# Exploring side-chain swaps in a nanobody against cytidine deaminase

The target is a bacterial cytidine deaminase: MIERFEPLLEAARAVTGEFPLSPDGLSAGGVGAAILTAGGNVYTGICIDVSCGIGFCAEHAAIAEMLKHRETQIVAVVAVCEEGVLPPCGRCREFMMQIDRRNADAEVMVAEDTVVKLGSLLPFYWNG

The starting binder is a nanobody: QVKLQESGGGLVQPGGSLRLSCASSVPISDLNVMGWYRQAPGKQRELVAGIFRNGYTVYADSVKGRFTISRDDAKNTVFLQMNSLTTEDTAVYYCNAYWYERGRLNDYWGQGTQVTVSS

Folding the sequences together gives this model.
Amino acid sequence: MIERFEPLLEAARAVTGEFPLSPDGLSAGGVGAAILTAGGNVYTGICIDVSCGIGFCAEHAAIAEMLKHRETQIVAVVAVCEEGVLPPCGRCREFMMQIDRRNADAEVMVAEDTVVKLGSLLPFYWNG
Amino acid sequence: QVKLQESGGGLVQPGGSLRLSCASSVPISDLNVMGWYRQAPGKQRELVAGIFRNGYTVYADSVKGRFTISRDDAKNTVFLQMNSLTTEDTAVYYCNAYWYERGRLNDYWGQGTQVTVSS
Repeated sequence: MIERFEPLLEAARAVTGEFPLSPDGLSAGGVGAAILTAGGNVYTGICIDVSCGIGFCAEHAAIAEMLKHRETQIVAVVAVCEEGVLPPCGRCREFMMQIDRRNADAEVMVAEDTVVKLGSLLPFYWNG
Repeated sequence: QVKLQESGGGLVQPGGSLRLSCASSVPISDLNVMGWYRQAPGKQRELVAGIFRNGYTVYADSVKGRFTISRDDAKNTVFLQMNSLTTEDTAVYYCNAYWYERGRLNDYWGQGTQVTVSS
């Protein structure tokens, strides 16, 4: 257990909980995410699992809220499902890097006992 | 350097209340996250409650509805109001803060205050 991530983990867990959107197996909320910014603010989000390429990861929702408040620098991020911590998908890694180059130093929890820097998960982003 | 000093611990009967305080040597408005952790004998230290700079609060499941974290920026102090205490709440309670400075998160800990719930 990494103590410095426990508050952020609890923020992510608080929004996690899968619920149906329609009878055809579409859902939201199976993954929750929390982002701590350099400004000391926390933003959370949930995933949306729908068809036709519309859905997005919990991290995308948290990032959208962060950007709405004109913050771009992430210092820590975690996503969880019922079974535990999930590493960010490649789209989320790219998204965070494209927002602010300083996010290469953001701490990403990829497992309950493992934190790495975003730059080590995406050494070369799309235009770098 | 951030210095954190806890106060308000002590002996209390089951069902009673205590209010813990944590004074900071720097403005708490500069700190990213503040919180309370506790460690009972023979157990790992665990999160009790946290408060983020934007006022968002989190609580461990075991204390939800009984404990309230709050902050007073003018007093540079974070509080933990503990109600409906049980013997399972007996532990050393630590104040903790994170501060993002010079490109990294730094953590700071108080020395702890003992809370004993006993009849």

Every structure and binding outcome here is a computed prediction, not a measurement. Residues are numbered sequentially along each chain, without an antibody numbering scheme.

The nanobody sits across the target's N-terminal helical region and the strands and loop spanning L36 to V42. Its CDR1 and CDR2 loops meet both features, CDR3 reaches target R4 and V75, and framework R45 forms a salt bridge with target E3. Each candidate is built from the running best, initially this design, and compared with it.

## 1. R53->S

Binder R53, in CDR2, hydrogen-bonds to the backbone of target G39 and rests against G40, bonding with it backbone to backbone. With R53->S, predicted binding stays put. Serine loses the G39 bond but keeps both G40 interactions, suggesting that the long, charged side chain adds little.

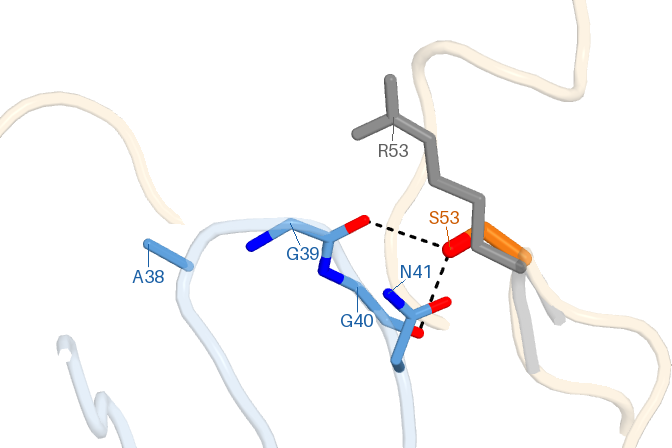
R53->S beside target A38 to N41, with the old side chain gray, the new one orange and target residues blue. Each close-up shows one of several predicted models, with close polar atoms joined by dashes; the description keeps to bonds found in a majority of the models.

## 2. F52->E

Binder F52, in CDR2, nestles against target P7, L8, L36 and V42. For the F52->E variant, predicted affinity declines sharply. No reliable pose emerges, probably because burying a charge among nonpolar side chains is costly.

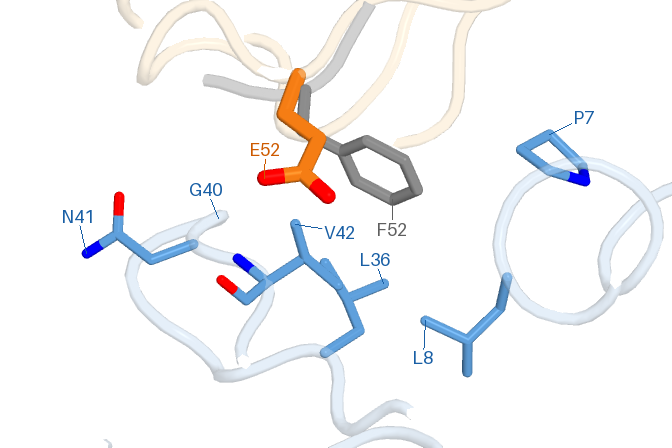
F52->E overlaid on the earlier design's pose, near target P7, L8, L36 and V42.

## 3. F52->D

Aspartate now replaces the same ring on that hydrophobic patch. Once F52->D is introduced, the nanobody is predicted to become a far weaker binder. Its placement is uncertain. Aspartate likely shares glutamate's charge problem while filling even less space.

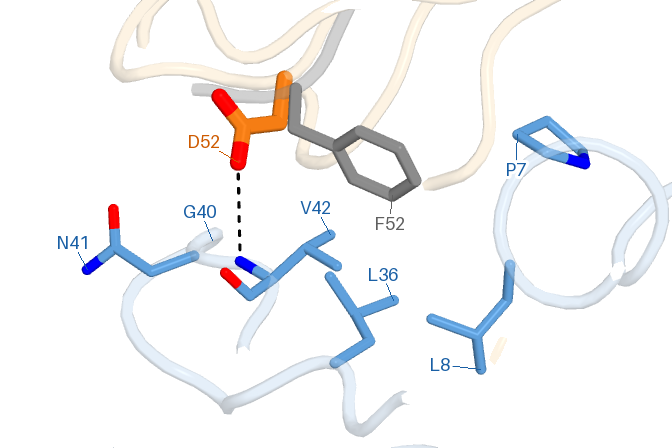
F52->D near target P7, L8, L36 and V42.

## 4. Y98->R/L105->E

In CDR3, Y98 leans on target R4 and hydrogen-bonds to its backbone, while binder L105 touches target L36 and V75. With both swaps, computed binding goes down.

R98 keeps the R4 contacts but brings positive charges together. E105 makes a salt bridge with target R4, yet leaves the hydrophobic contacts and approaches target E107. Repulsion and lost packing may outweigh the bridge, though neither swap is tested alone.

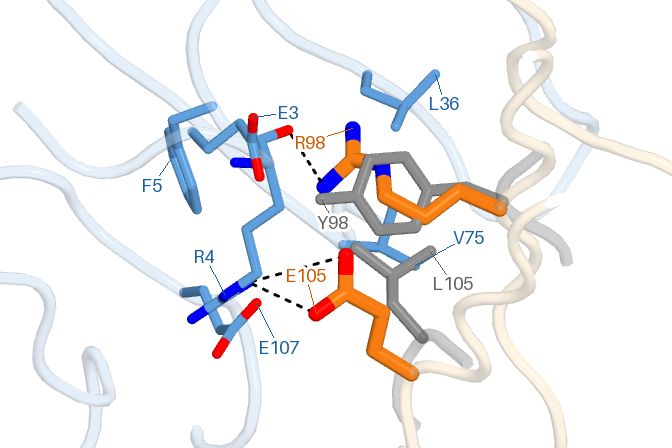
Y98->R/L105->E near target R4, L36, V75 and E107.

## 5. Y56->W/V58->D

In CDR2, Y56 touches target A11 and V42, and binder V58 lies against target P7, E10 and A11. For this variant, modelled affinity declines steeply. There is no trustworthy pose to inspect. Aspartate beside the target's acidic E10 is a plausible cause, but tryptophan's bulk could also contribute.

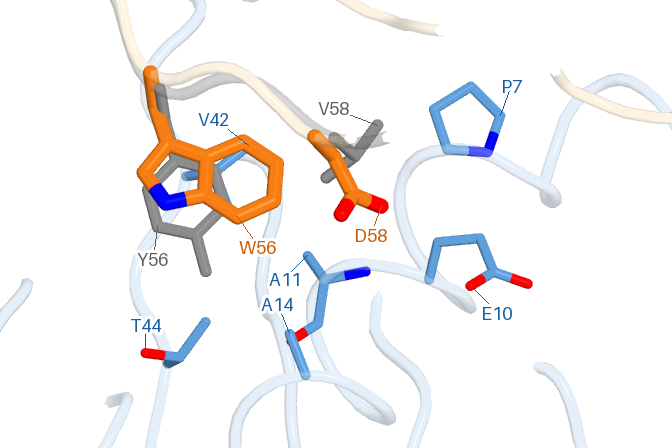
Y56->W/V58->D near target P7, E10, A11 and V42.

## 6. R53->K

Lysine replaces the binder arginine that meets target G39 and G40. Once R53->K is introduced, the nanobody is expected to bind neither more tightly nor more weakly. Lysine preserves the charge and the contacts, which probably explains the tie.

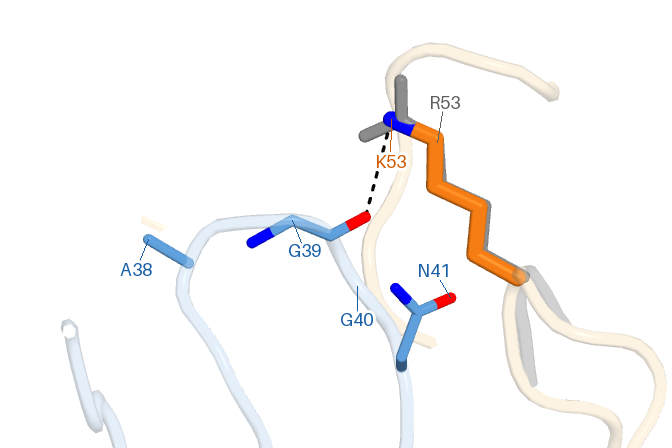
R53->K beside target A38 to N41.

## 7. N54->T/Y100->W

N54, in CDR2, touches target N41 and hydrogen-bonds to the V42 backbone. Y100, in CDR3, contacts target A38 and V75 and hydrogen-bonds to Q73. With the pair swapped, predicted binding is about the same.

Both hydrogen bonds disappear: T54 retains target N41, and W100 lies against target V75 and D105. Nearby contacts loosen too, including binder R53's backbone bond to target G40. New packing may offset these losses.

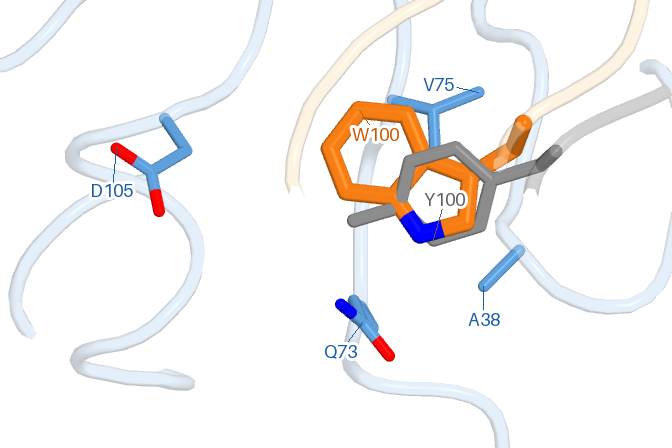
Y100->W near target A38, Q73, V75 and D105.

## 8. L105->F

Binder L105 rests on target L36 and V75. For the L105->F variant, computed affinity holds steady. The ring keeps both partners and also reaches target R4, A76 and E107. There seems to be room for a larger hydrophobe, but extra contacts need not bring a benefit.

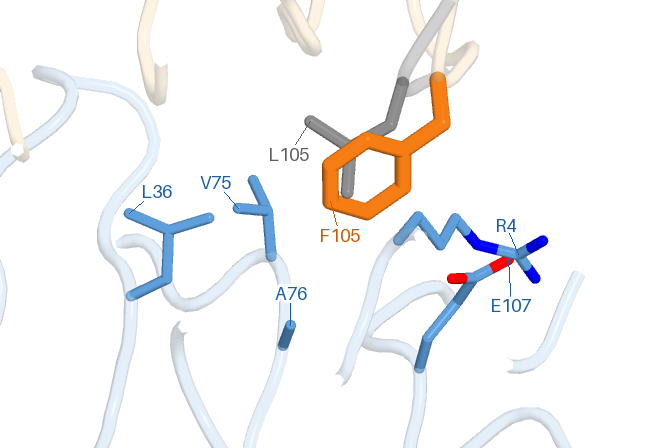
L105->F among target R4, L36, V75, A76 and E107.

## 9. V33->N/F52->L

V33, in CDR1, touches target P7 and L36, sharing the patch beneath binder F52. Once both swaps are introduced, the nanobody becomes a much weaker binder in the prediction and cannot be placed with confidence. Added polarity at 33, loss of the ring at 52, or both may disrupt the hydrophobic cluster.

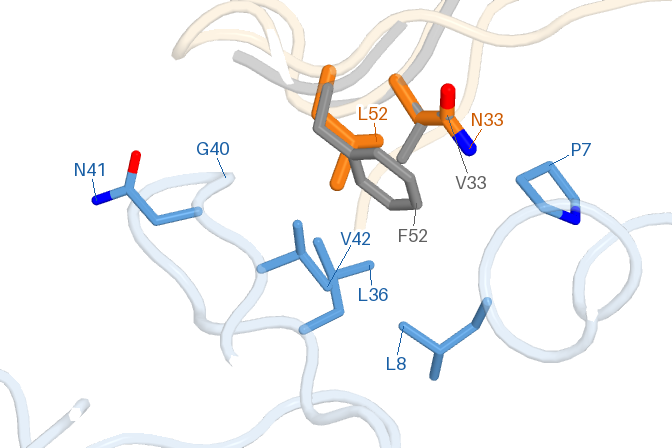
V33->N/F52->L overlaid on the earlier design's pose, near target P7, L8, L36 and V42.

## 10. Y56->L

Binder Y56 lies against target A11 and V42. With Y56->L, modelled binding stays put. Leucine keeps only the V42 contact, so a smaller nonpolar side chain appears sufficient here.

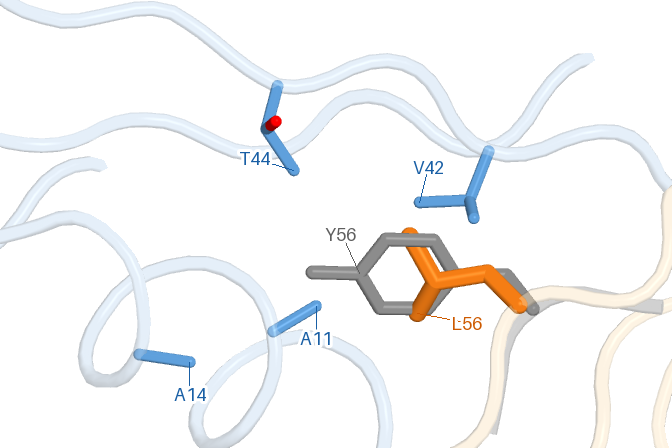
Y56->L near target A11, A14, V42 and T44.

## 11. F52->N

A neutral amide replaces the binder ring covering target P7, L8, L36 and V42. For F52->N, predicted affinity declines greatly, and the pose is unresolved. Charge alone therefore seems not to explain the acidic swaps: this patch probably needs a sizeable nonpolar partner.

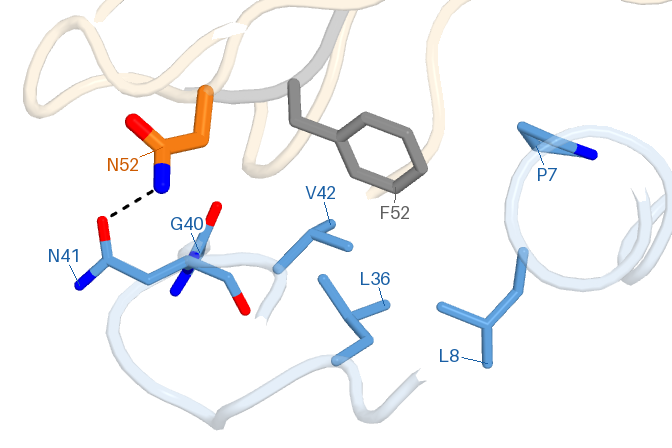
F52->N near target P7, L8, L36 and V42.

## 12. F52->W

This candidate offers the same patch a larger aromatic ring. Once F52->W is introduced, the nanobody is predicted to bind more weakly, though the drop is smaller than with polar replacements.

Tryptophan keeps target P7, L8 and V42 but trades L36 for A11, and binder V33 loses its hold on target P7 and L36. The bigger ring likely disturbs a close fit.

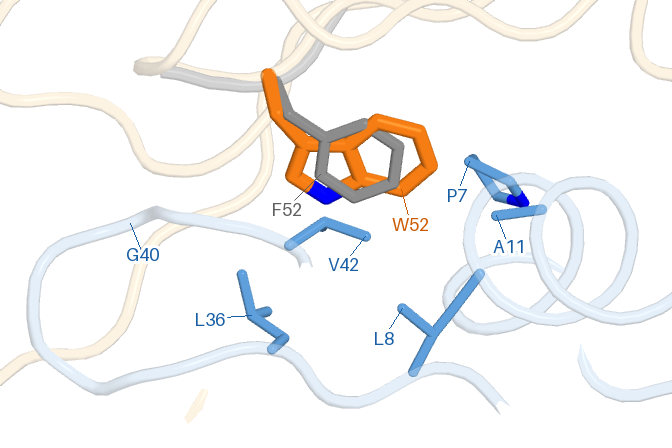
F52->W among target P7, L8, A11, L36 and V42.

## 13. R53->G/Y100->M

Binder R53 meets target G39 and G40, while binder Y100 meets target A38, Q73 and V75. With these swaps, computed binding remains level.

G53 keeps the backbone bond to target G40, which requires no side chain, and M100 touches only target V75. Binder N32 and Y98 gain contact with target L36, perhaps compensating.

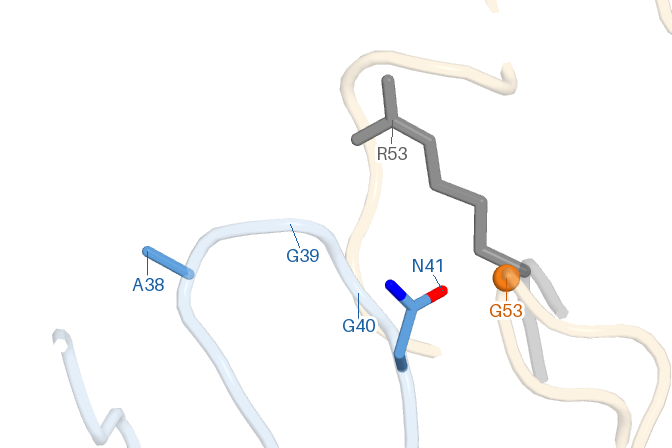
R53->G beside target A38 to N41.

## 14. N32->T

N32, in CDR1, hydrogen-bonds to the backbones of target T37 and A38 and touches G40. For N32->T, expected affinity holds steady. Threonine gives up those contacts for target L36, which binder V33 no longer touches. The original bonds may be worth little more than bonds to water.

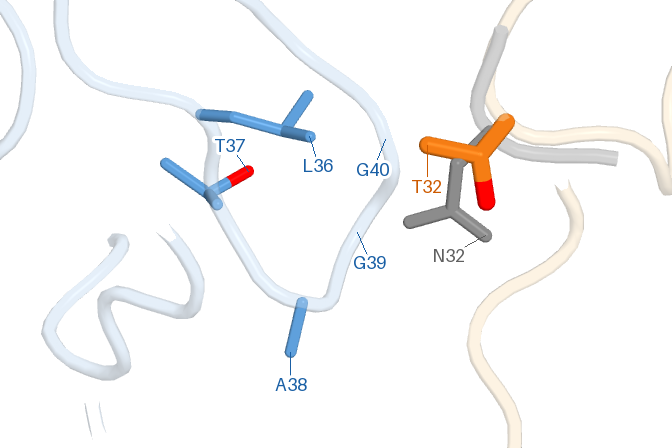
N32->T beside target L36 to G40.

## 15. N32->Q/Y98->F

Binder N32 bonds to the target backbone at T37 and A38, and binder Y98 does so at R4. Once N32->Q/Y98->F is introduced, the nanobody is predicted to become a tighter binder. This candidate replaces the starting design as the running best.

Q32 keeps the bond to target A38 and the contact with G40. F98, lacking a hydroxyl, loses its hydrogen bond and sits against target R4 and L36, while binder L105 also reaches R4. A less polar ring may suit this surface, but neither swap can take the credit alone.

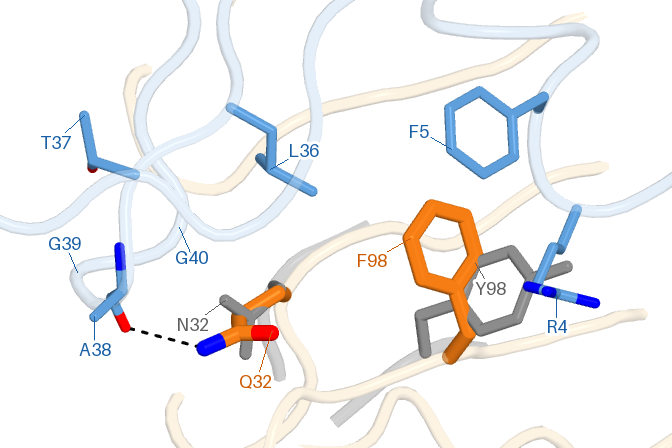
N32->Q/Y98->F near target R4, L36, A38 and G40.

## 16. R53->N

In the running best, R53 touches target G40 and shares a backbone bond with it, but has no bond to G39. With R53->N, predicted binding goes up, and the swap is carried forward.

N53 keeps the G40 interactions and restores the G39 bond. Binder L47 gains a backbone hydrogen bond to target E6, and binder Y56 reaches target T44. Since serine loses the G39 bond without evident cost, a subtle reseating of the interface may matter more than that bond.

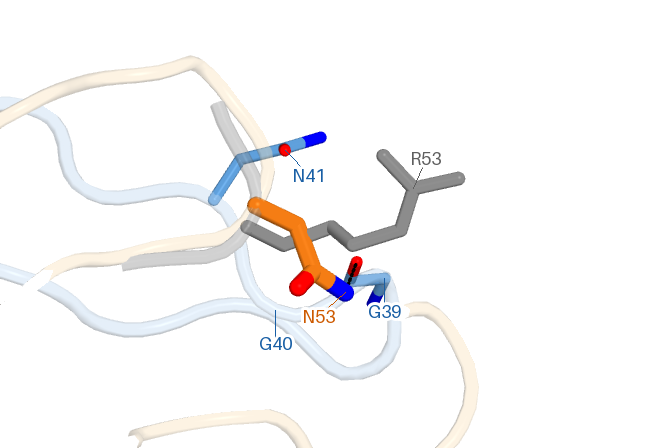
R53->N beside target G39, G40 and N41.

## 17. V33->I

Binder V33 contacts target P7 and L36. For the V33->I variant, modelled affinity holds steady, so valine stays. Isoleucine touches the same residues, and its extra carbon apparently adds little.

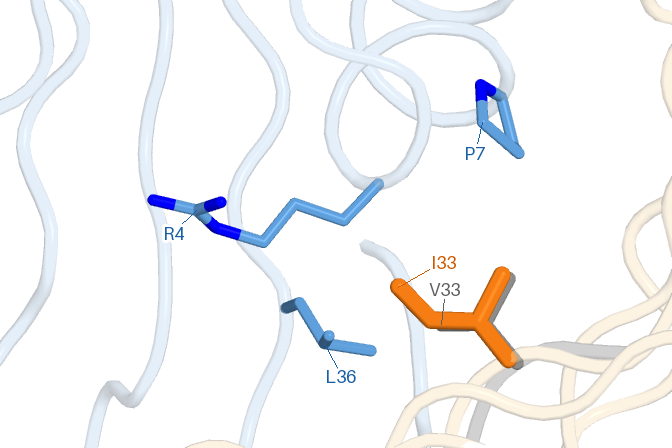
V33->I near target R4, P7 and L36.

## The resulting design and what the target wants

The overall best carries N32->Q/R53->N/Y98->F: QVKLQESGGGLVQPGGSLRLSCASSVPISDLQVMGWYRQAPGKQRELVAGIFNNGYTVYADSVKGRFTISRDDAKNTVFLQMNSLTTEDTAVYYCNAFWYERGRLNDYWGQGTQVTVSS

It has a confidently modelled interface and is predicted to bind far better than the start. In this model, binder F98 touches target E3 and R4, and binder Y100 takes over its contact with target L36.

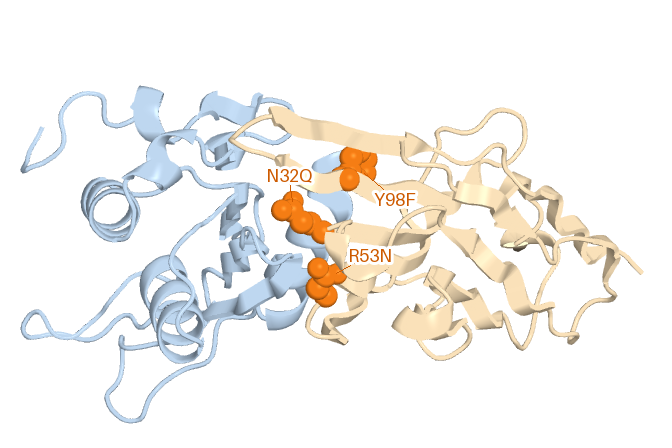
The final complex, with the target pale blue, the binder pale orange and side chains that differ from the start as orange spheres.

Above all, the predictions favor phenylalanine at binder position 52, covering target P7, L8, L36 and V42, with valine or isoleucine alongside at 33. Along the target's A38 to G40 backbone, they favor neutral amides: asparagine at 53, and glutamine at 32 when paired with phenylalanine at 98 beside target R4. Binder positions 56, 100 and 105 accept some other hydrophobic side chains without gain. The framework contacts with target E3 persist but are untested.

The predictions disfavor polar, acidic or oversized residues at 52. Less certainly, because the evidence comes from paired swaps, they also disfavor a polar residue at 33 and like charges beside target R4, E10 or E107.